Nanobody variants against a Clostridium CGGC domain protein

Target, a CGGC domain protein from Clostridium: MIIGIKYCGGCNPKYDRGNIVTKLISEFKDLTVELAKEGKTYDLIVVLCGCTSCCANHQNLHGKYGKVFILSDKDYSIISNAINNIMLQK

Starting nanobody, numbered sequentially along the chain: QVQLQESGGGLVQPGGSLRLSCAASGFTFPIINDSWVRQAPGKGLEVVSDINGSGTSIYYADSVRGRFTISRDNAKNTLYLQMNSLKPEDTAVYYCAKLVLGPDDILKLYRGPGTQVTVSS

Here is the predicted structure of the unmutated complex.
């Protein structure tokens, strides 16, 4: 499973976005996690927003199973739930 | 060759203190953050605390905020976790971890073998 990470800029982040990635890699052992690139298809795009507004720079990123948007460190379960649902659909 | 080695764990009474250390060597890629991650018996991994590569942002889990303090000595390439007011629920194996940005923008997590912390009377 290939996860693309997008750090949205444009405001001061309200949480440590590296912490989300550390949790993700720690919980799921068979992931490839990389900074998201245009023109590459990922299984899931994780957009790490800096504030309540997310930047437009994620619009050209493609996730086979969609995108999730993270606004705080309390939103980690959104990622874990999405990954578990993808694993159940395979 | 990349290495992480934790030390400073042990048995301590409730209310006691421990200081964990993590010696790092062989890292040549940019560091995204340094973390302390713990695993209690029969539970999943929990990120206890982290500090970003520049040292400008620090995170603590709600369960440890106010009791634990993360710090880093870049000259010694060593990460620390000061643990005060320890509780039985803090009993776990504690790992240090480094999240790095590797080749082709692949994010990779390196983790040490861990050190046991046991809080019991």
């Amino acid at each position: 499973m290939i996860i693309g990470i997008k750090y949205c800029g444009g405001c001061n982040p309200k949480y440590d976005r590296g912490n989300i990635v550390t949790k993700l890699i720690s919980e799921f052992k068979d992931l490839t996690v990389e900074l998201a690139k245009e023109g590459k298809t990922y299984d899931l795009i994780v957009v790490l927003c800096g504030c309540t507004s997310c930047c437009a720079n994620h619009q050209n990123l493609h996730g086979k199973y969609g995108k999730v948007f993270i606004l705080s460190d309390k939103d980690y379960s959104i990622i874990s739930n999405a990954i578990n649902n993808i694993m159940l659909q395979k | 060759q990349v290495q992480l080695q934790e030390s400073g764990g042990g048995l301590v009474q409730p209310g006691g203190s421990l200081r964990l250390s993590c010696a790092a060597s062989g890292f040549t890629f940019p560091i995204i953050n340094d973390s302390w991650v713990r695993q209690a018996p029969g539970k999943g991994l929990e990120v206890v605390s982290d500090i970003n590569g520049s040292g400008t942002s620090i995170y603590y889990a709600d369960s440890v905020r106010g009791r634990f303090t993360i710090s880093r000595d870049n000259a010694k390439n060593t990460l620390y976790l000061q643990m005060n007011s320890l509780k039985p629920e803090d009993t776990a194996v504690y790992y240090c971890a480094k999240l790095v940005l590797g080749p082709d923008d692949i994010l990779k997590l390196y983790r040490g073998p861990g050190t046991q912390v046991t809080v019991s009377s």

All structures and binding effects here were predicted by a model and may differ from what experiments would show.

(1) The N33I swap replaced a CDR1 asparagine that lay against target G18 and hydrogen-bonded to its backbone and to target T22. The predicted verdict was greatly reduced binding relative to the starting design, which remained the running best. The variant could not be placed on the target with confidence. Isoleucine has no side-chain hydrogen-bonding groups, which probably made it a poor match for this polar spot.

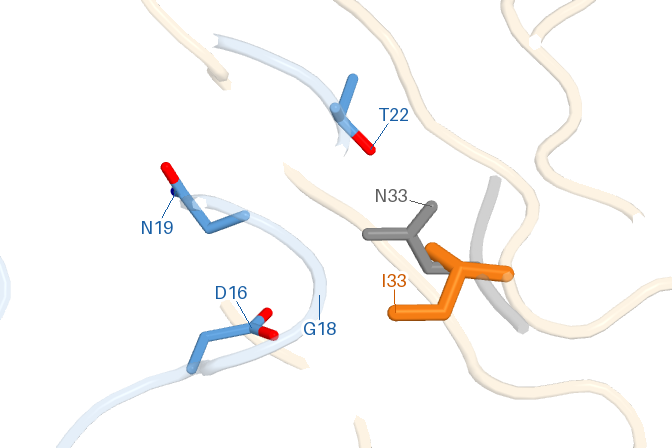
The N33I swap, with the old side chain in gray, the new one in orange and target D16, G18, N19 and T22 in blue. Only one of the repeated predictions is pictured each time, with dashes for its possible hydrogen bonds; the text counts only contacts that most of the models share.

(2) L99Y put tyrosine in place of a CDR3 leucine that rested on target V21. In this variant, predicted recognition of the target was far poorer, and no reliable binding pose emerged. The longer, rigid ring may not have fitted the space that leucine occupied.

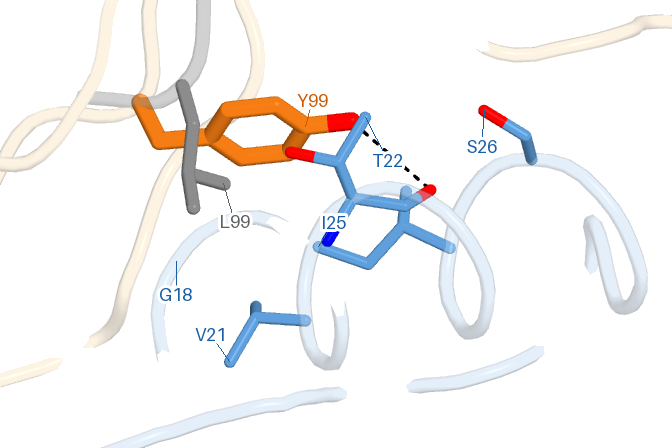
L99Y with target G18, V21, T22, I25 and S26.

(3) L99W exchanged the same leucine, the partner of target V21, for tryptophan. The variant was predicted to bind much less strongly than the running best, and its placement was uncertain. Since tryptophan is also hydrophobic, size or shape was the likelier problem.

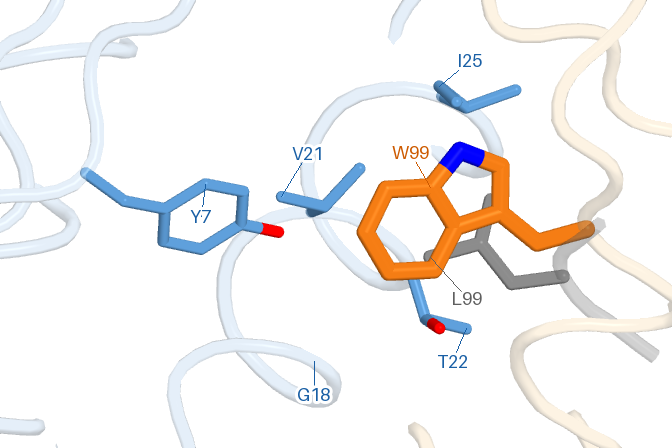
L99W with target Y7, G18, V21, T22 and I25.

(4) S35Y enlarged a CDR1 serine that only grazed target T22. Of the running best and this variant, the better predicted binder was the running best, by a wide margin. No well-defined complex was obtained. A serine with little contact need not have empty space beside it, and tyrosine may have crowded the target or neighboring nanobody residues.

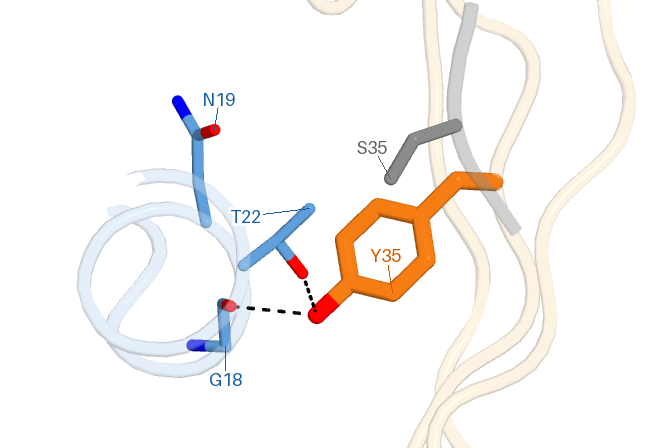
S35Y near target G18, N19 and T22.

(5) I106P introduced proline at a CDR3 position that made only marginal contact with target V33 and E34. The computed verdict was sharply reduced binding, with no dependable pose. In the running best, the flanking nanobody residues D105 and L107 formed backbone hydrogen bonds with target L35 and V33, respectively. Proline restricts the backbone and removes its amide hydrogen, so it may have distorted this strand-like pairing.

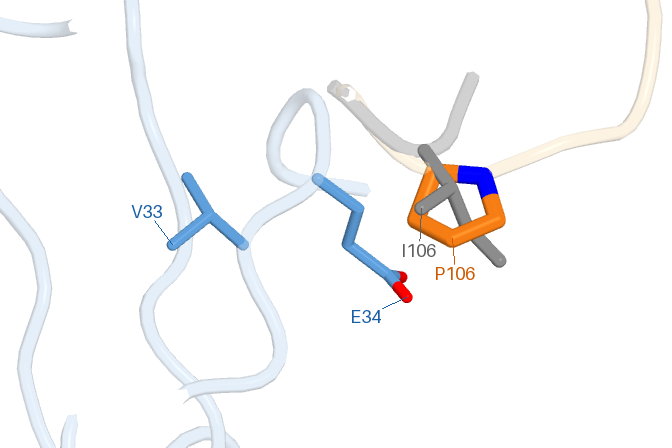
I106P beside target V33 and E34.

(6) L109K replaced a CDR3 leucine that lay against T22 and I25 of the target helix. Modelled recognition of the target was much poorer in this variant, which found no convincing position on the target. A likely reason was the cost of partly burying a charge against I25 and the methyl group of T22.

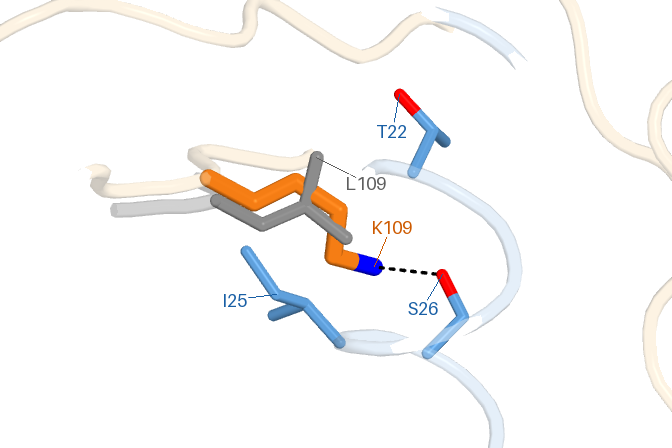
L109K beside target T22, I25 and S26.

(7) L99N substituted asparagine for the CDR3 leucine on target V21. It seemed from the prediction that the variant bound far less strongly than the running best. Its contacts could not be assigned reliably. Asparagine is close to leucine in size but polar, so together with the aromatic swaps this suggested that the position needed both moderate size and nonpolar character.

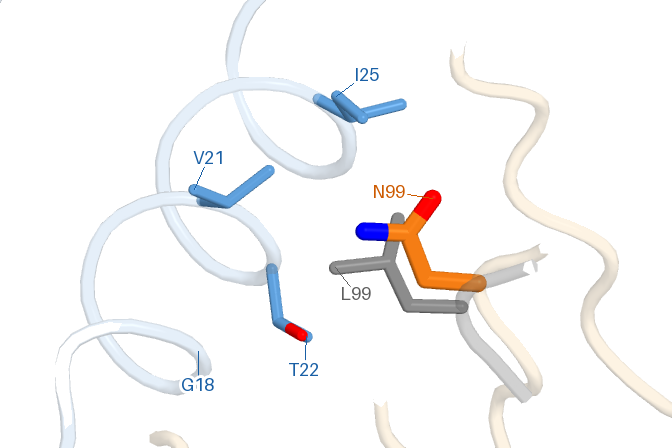
L99N with target G18, V21, T22 and I25.

(8) Y59N replaced a CDR2 tyrosine that leaned on target N19 and D73. Between the running best and this variant, the better predicted binder was the variant, and Y59N was carried forward. The new asparagine only brushed target D16. Elsewhere, nanobody L107 gained contact with target E34, and nanobody N33 lost its hydrogen bond to the target G18 backbone. These contacts did not readily explain the gain, although a smaller polar residue may have sat more easily against this polar surface.

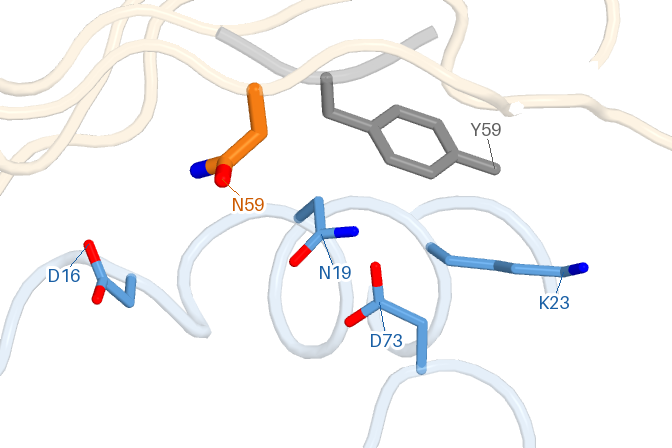
Y59N with target D16, N19, K23 and D73.

(9) L101Y changed a CDR3 leucine that touched target L35. The verdict from modelling was a large loss of binding relative to the new running best, and the variant had no trustworthy pose. A broad, rigid ring may have been hard to accommodate beside the target strand.

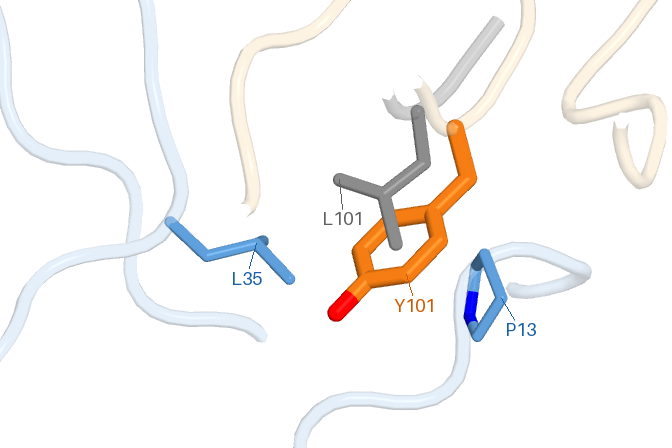
L101Y with target P13 and L35.

(10) N52L altered a CDR2 asparagine that had no consistent contact with the target. In this variant, recognition was predicted to be far poorer. The leucine made only glancing contact with target D16, too little to account for so large an effect. Possibly a nonpolar group was unfavorable beside the aspartate, or the asparagine had helped to shape CDR2.

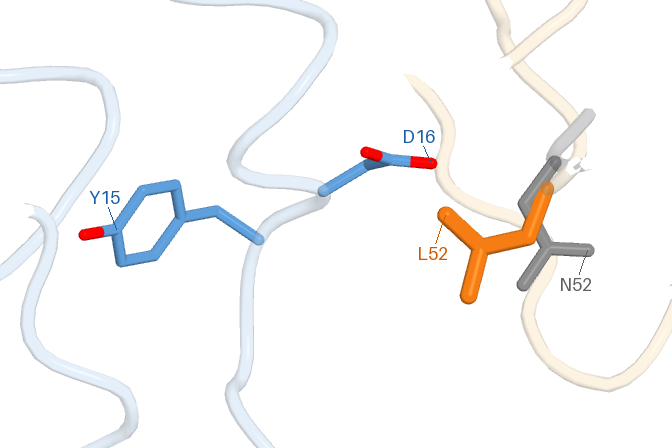
N52L near target Y15 and D16.

(11) D105G removed the side chain of a CDR3 aspartate that contacted target L35 and K37 and formed a backbone-to-backbone hydrogen bond with L35. The variant was computed to bind much less strongly than the running best, and its orientation on the target was unresolved. Glycine can still make backbone hydrogen bonds, so lost side-chain packing and a more flexible loop were plausible causes, as was the loss of a negative charge near target K37.

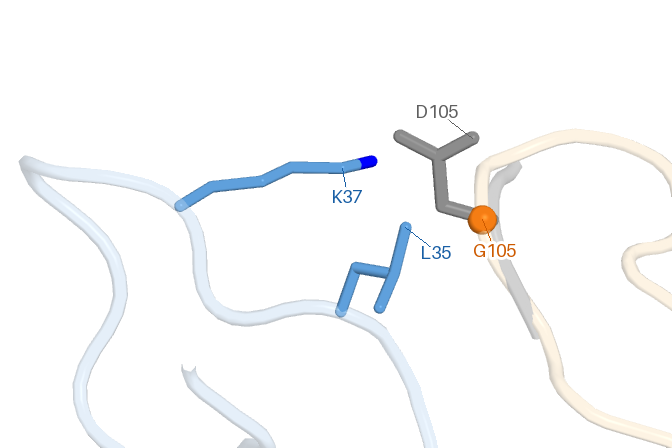
D105G beside target L35 and K37.

(12) L101F placed phenylalanine at the CDR3 leucine that met target L35. Of the two designs, the running best was by far the better predicted binder. As with tyrosine, no credible complex emerged. Phenylalanine lacks the tyrosine hydroxyl, which pointed to the ring itself as the difficulty.

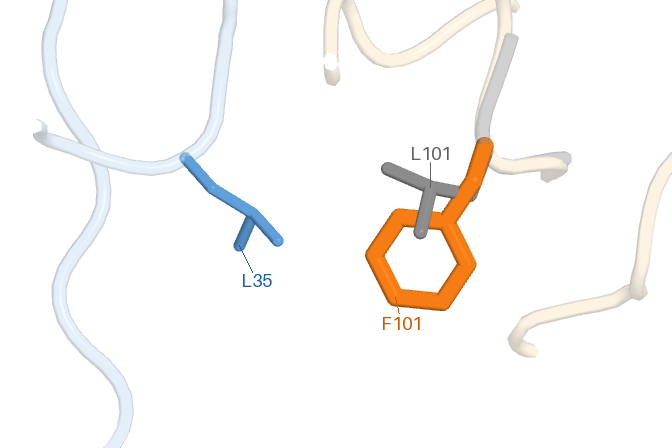
L101F beside target L35.

(13) S57F replaced a CDR2 serine that hydrogen-bonded to target D16. The predicted verdict was improved binding, and S57F joined Y59N in the running best. The phenylalanine gave up that bond and lay along target loop residues P13, K14, Y15 and D16. Nanobody N33 recovered its bond to the target G18 backbone, nanobody D50 gained a hydrogen bond to target N19, and nanobody N52 came against target D16. Covering the loop with a flat ring, along with these nearby adjustments, probably outweighed the lost bond.

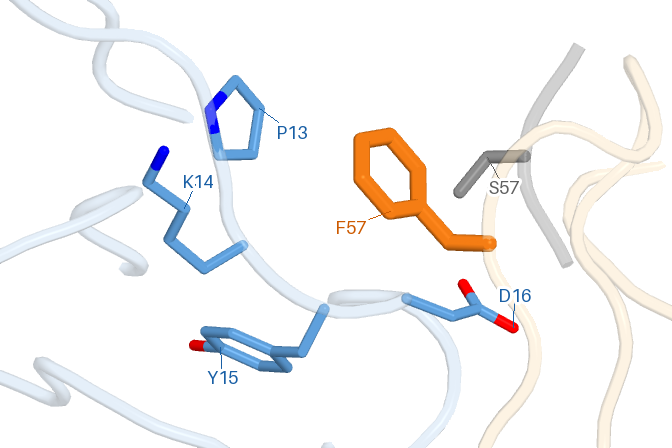
S57F with target P13, K14, Y15 and D16.

(14) S35N put asparagine at the CDR1 serine that lightly touched target T22. In this variant, computed recognition was poorer, and the swap was not kept. The asparagine pressed against target T22 and hydrogen-bonded to it, while nanobody N59 gained a bond to target D16 and nanobody L107 touched target E34. However, nanobody N33 lost its bonds to target G18 and T22, and nanobody N52 lost contact with target D16. The larger side chain may have displaced interactions worth more than those it added.

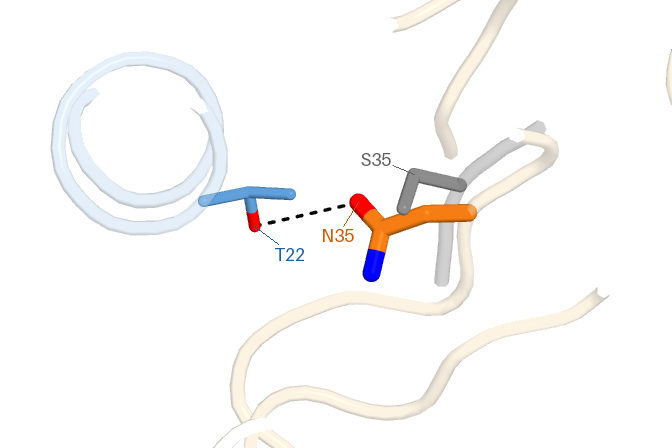
S35N beside target T22.

(15) N33L replaced the CDR1 asparagine that now sat against target G18 and hydrogen-bonded to target D16, T22 and the G18 backbone. The variant appeared in the model to bind far less strongly than the running best. Leucine kept the contact with G18 but none of the bonds. Nanobody D50 lost its bond to target N19, and framework V47 lost contact with target K23. New contacts from nanobody L107 and L109 to target E34 and S26 did not compensate, nor did separation of D50 from the like-charged target D16. As with N33I, the position seemed to need a polar side chain.

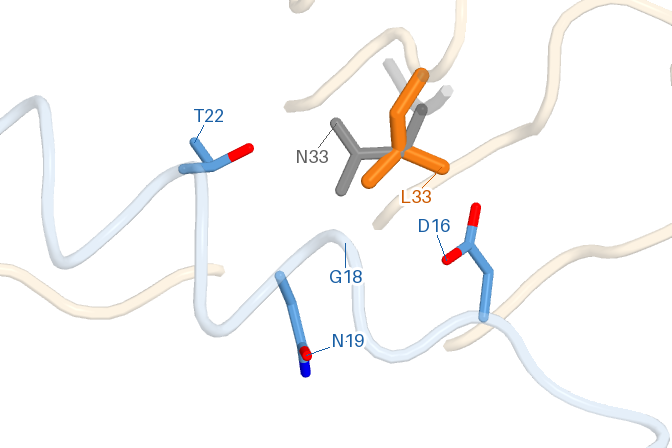
N33L with target D16, G18, N19 and T22.

(16) L101R exchanged the CDR3 leucine on target L35 for arginine. Of the running best and this variant, the variant was the better predicted binder, and L101R was carried forward. Arginine retained the contact with target L35, and nanobody L107 regained its own contact with that residue. The flexible arginine stem may have packed as leucine did while leaving the charged tip in solvent. No salt bridge was seen, and the contacts explained the gain only in part.

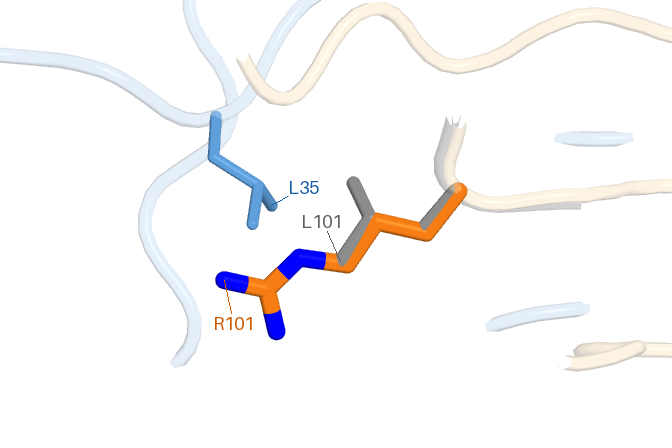
L101R beside target L35.

(17) R101Y replaced that arginine, which rested on target L35, with tyrosine. The modelled verdict was greatly reduced binding, so arginine stayed. Tyrosine still touched target L35, and nanobody D105 gained contact with target K37, so the contacts did not explain the loss. The result did agree with the earlier aromatic swaps at this position.

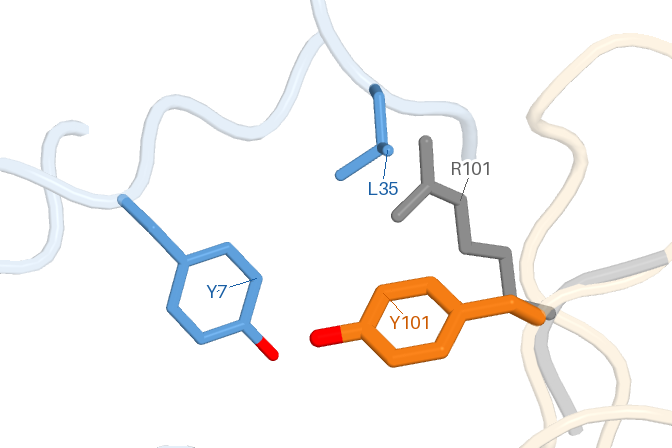
R101Y with target Y7 and L35.

(18) L109V shortened the CDR3 leucine that spanned target T22 and I25. Predicted recognition of the target was far poorer in this variant. Valine reached I25 but no longer T22. Taken with L109K, this suggested that the position needed a nonpolar side chain long enough to cover both helix residues.

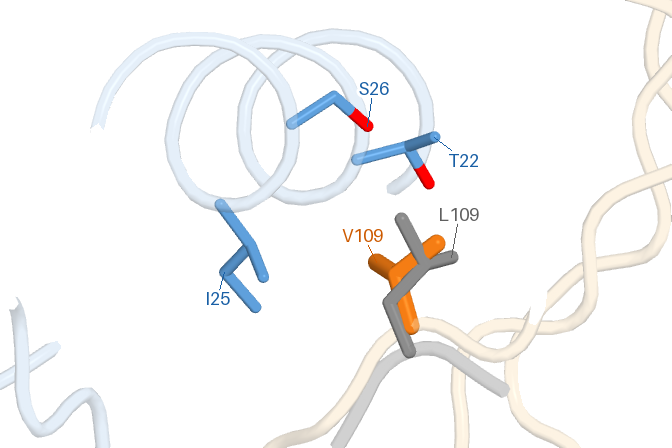
L109V beside target T22, I25 and S26.

(19) L107R changed a CDR3 leucine that nestled among target I5, V21, V33 and L35 and paired its backbone with that of V33. The variant was predicted to bind much less strongly than the running best and could not be positioned reliably. Arginine probably brought too much length, and an unpartnered charge, into a hydrophobic pocket.

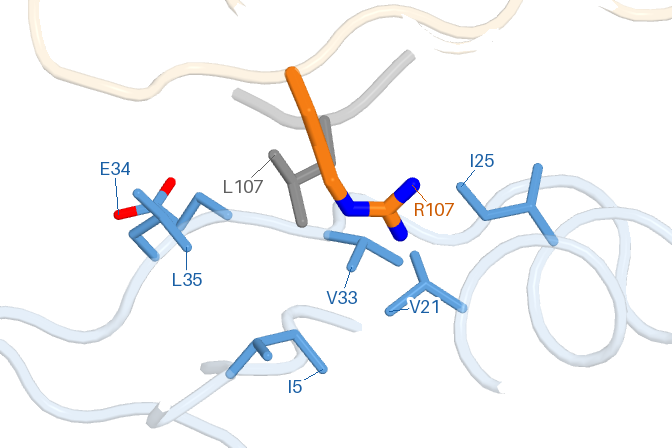
L107R, laid onto the earlier design's pose, with target I5, V21, I25, V33, E34 and L35.

The best design overall carried Y59N, S57F and L101R: QVQLQESGGGLVQPGGSLRLSCAASGFTFPIINDSWVRQAPGKGLEVVSDINGSGTFINYADSVRGRFTISRDNAKNTLYLQMNSLKPEDTAVYYCAKLVRGPDDILKLYRGPGTQVTVSS

It was predicted to bind far better than the starting design, and its interface was modelled with moderate confidence.

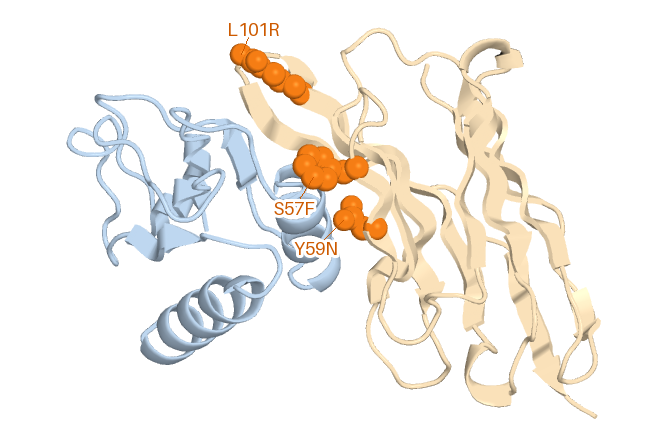
The final complex, with the target in pale blue, the nanobody in pale orange and the side chains that differ from the start as orange spheres.

For this target, the predictions favored a CDR3 that paired its backbone with the target strand at V33 and L35 and laid leucines on the adjoining nonpolar surface. Nanobody L107 sat among target I5, V21, V33 and L35, nanobody L99 covered target G18 and V21, and nanobody L109 spanned target T22 and I25. Around target D16 and N19, small polar side chains were preferred, with asparagine at nanobody positions 33, 52 and 59. Phenylalanine at nanobody position 57 suited the target loop from K14 to D16, and arginine was the best residue tried at position 101, beside target L35.

Within the nanobody, the predictions disfavored aromatic rings at 99 and 101, asparagine at 99, positive charge at 107 and 109, and a shorter side chain at 109. They also weighed against enlarging S35, placing aliphatic residues at 33 or 52, and putting glycine at 105 or proline at 106, in the segment that paired with the target strand.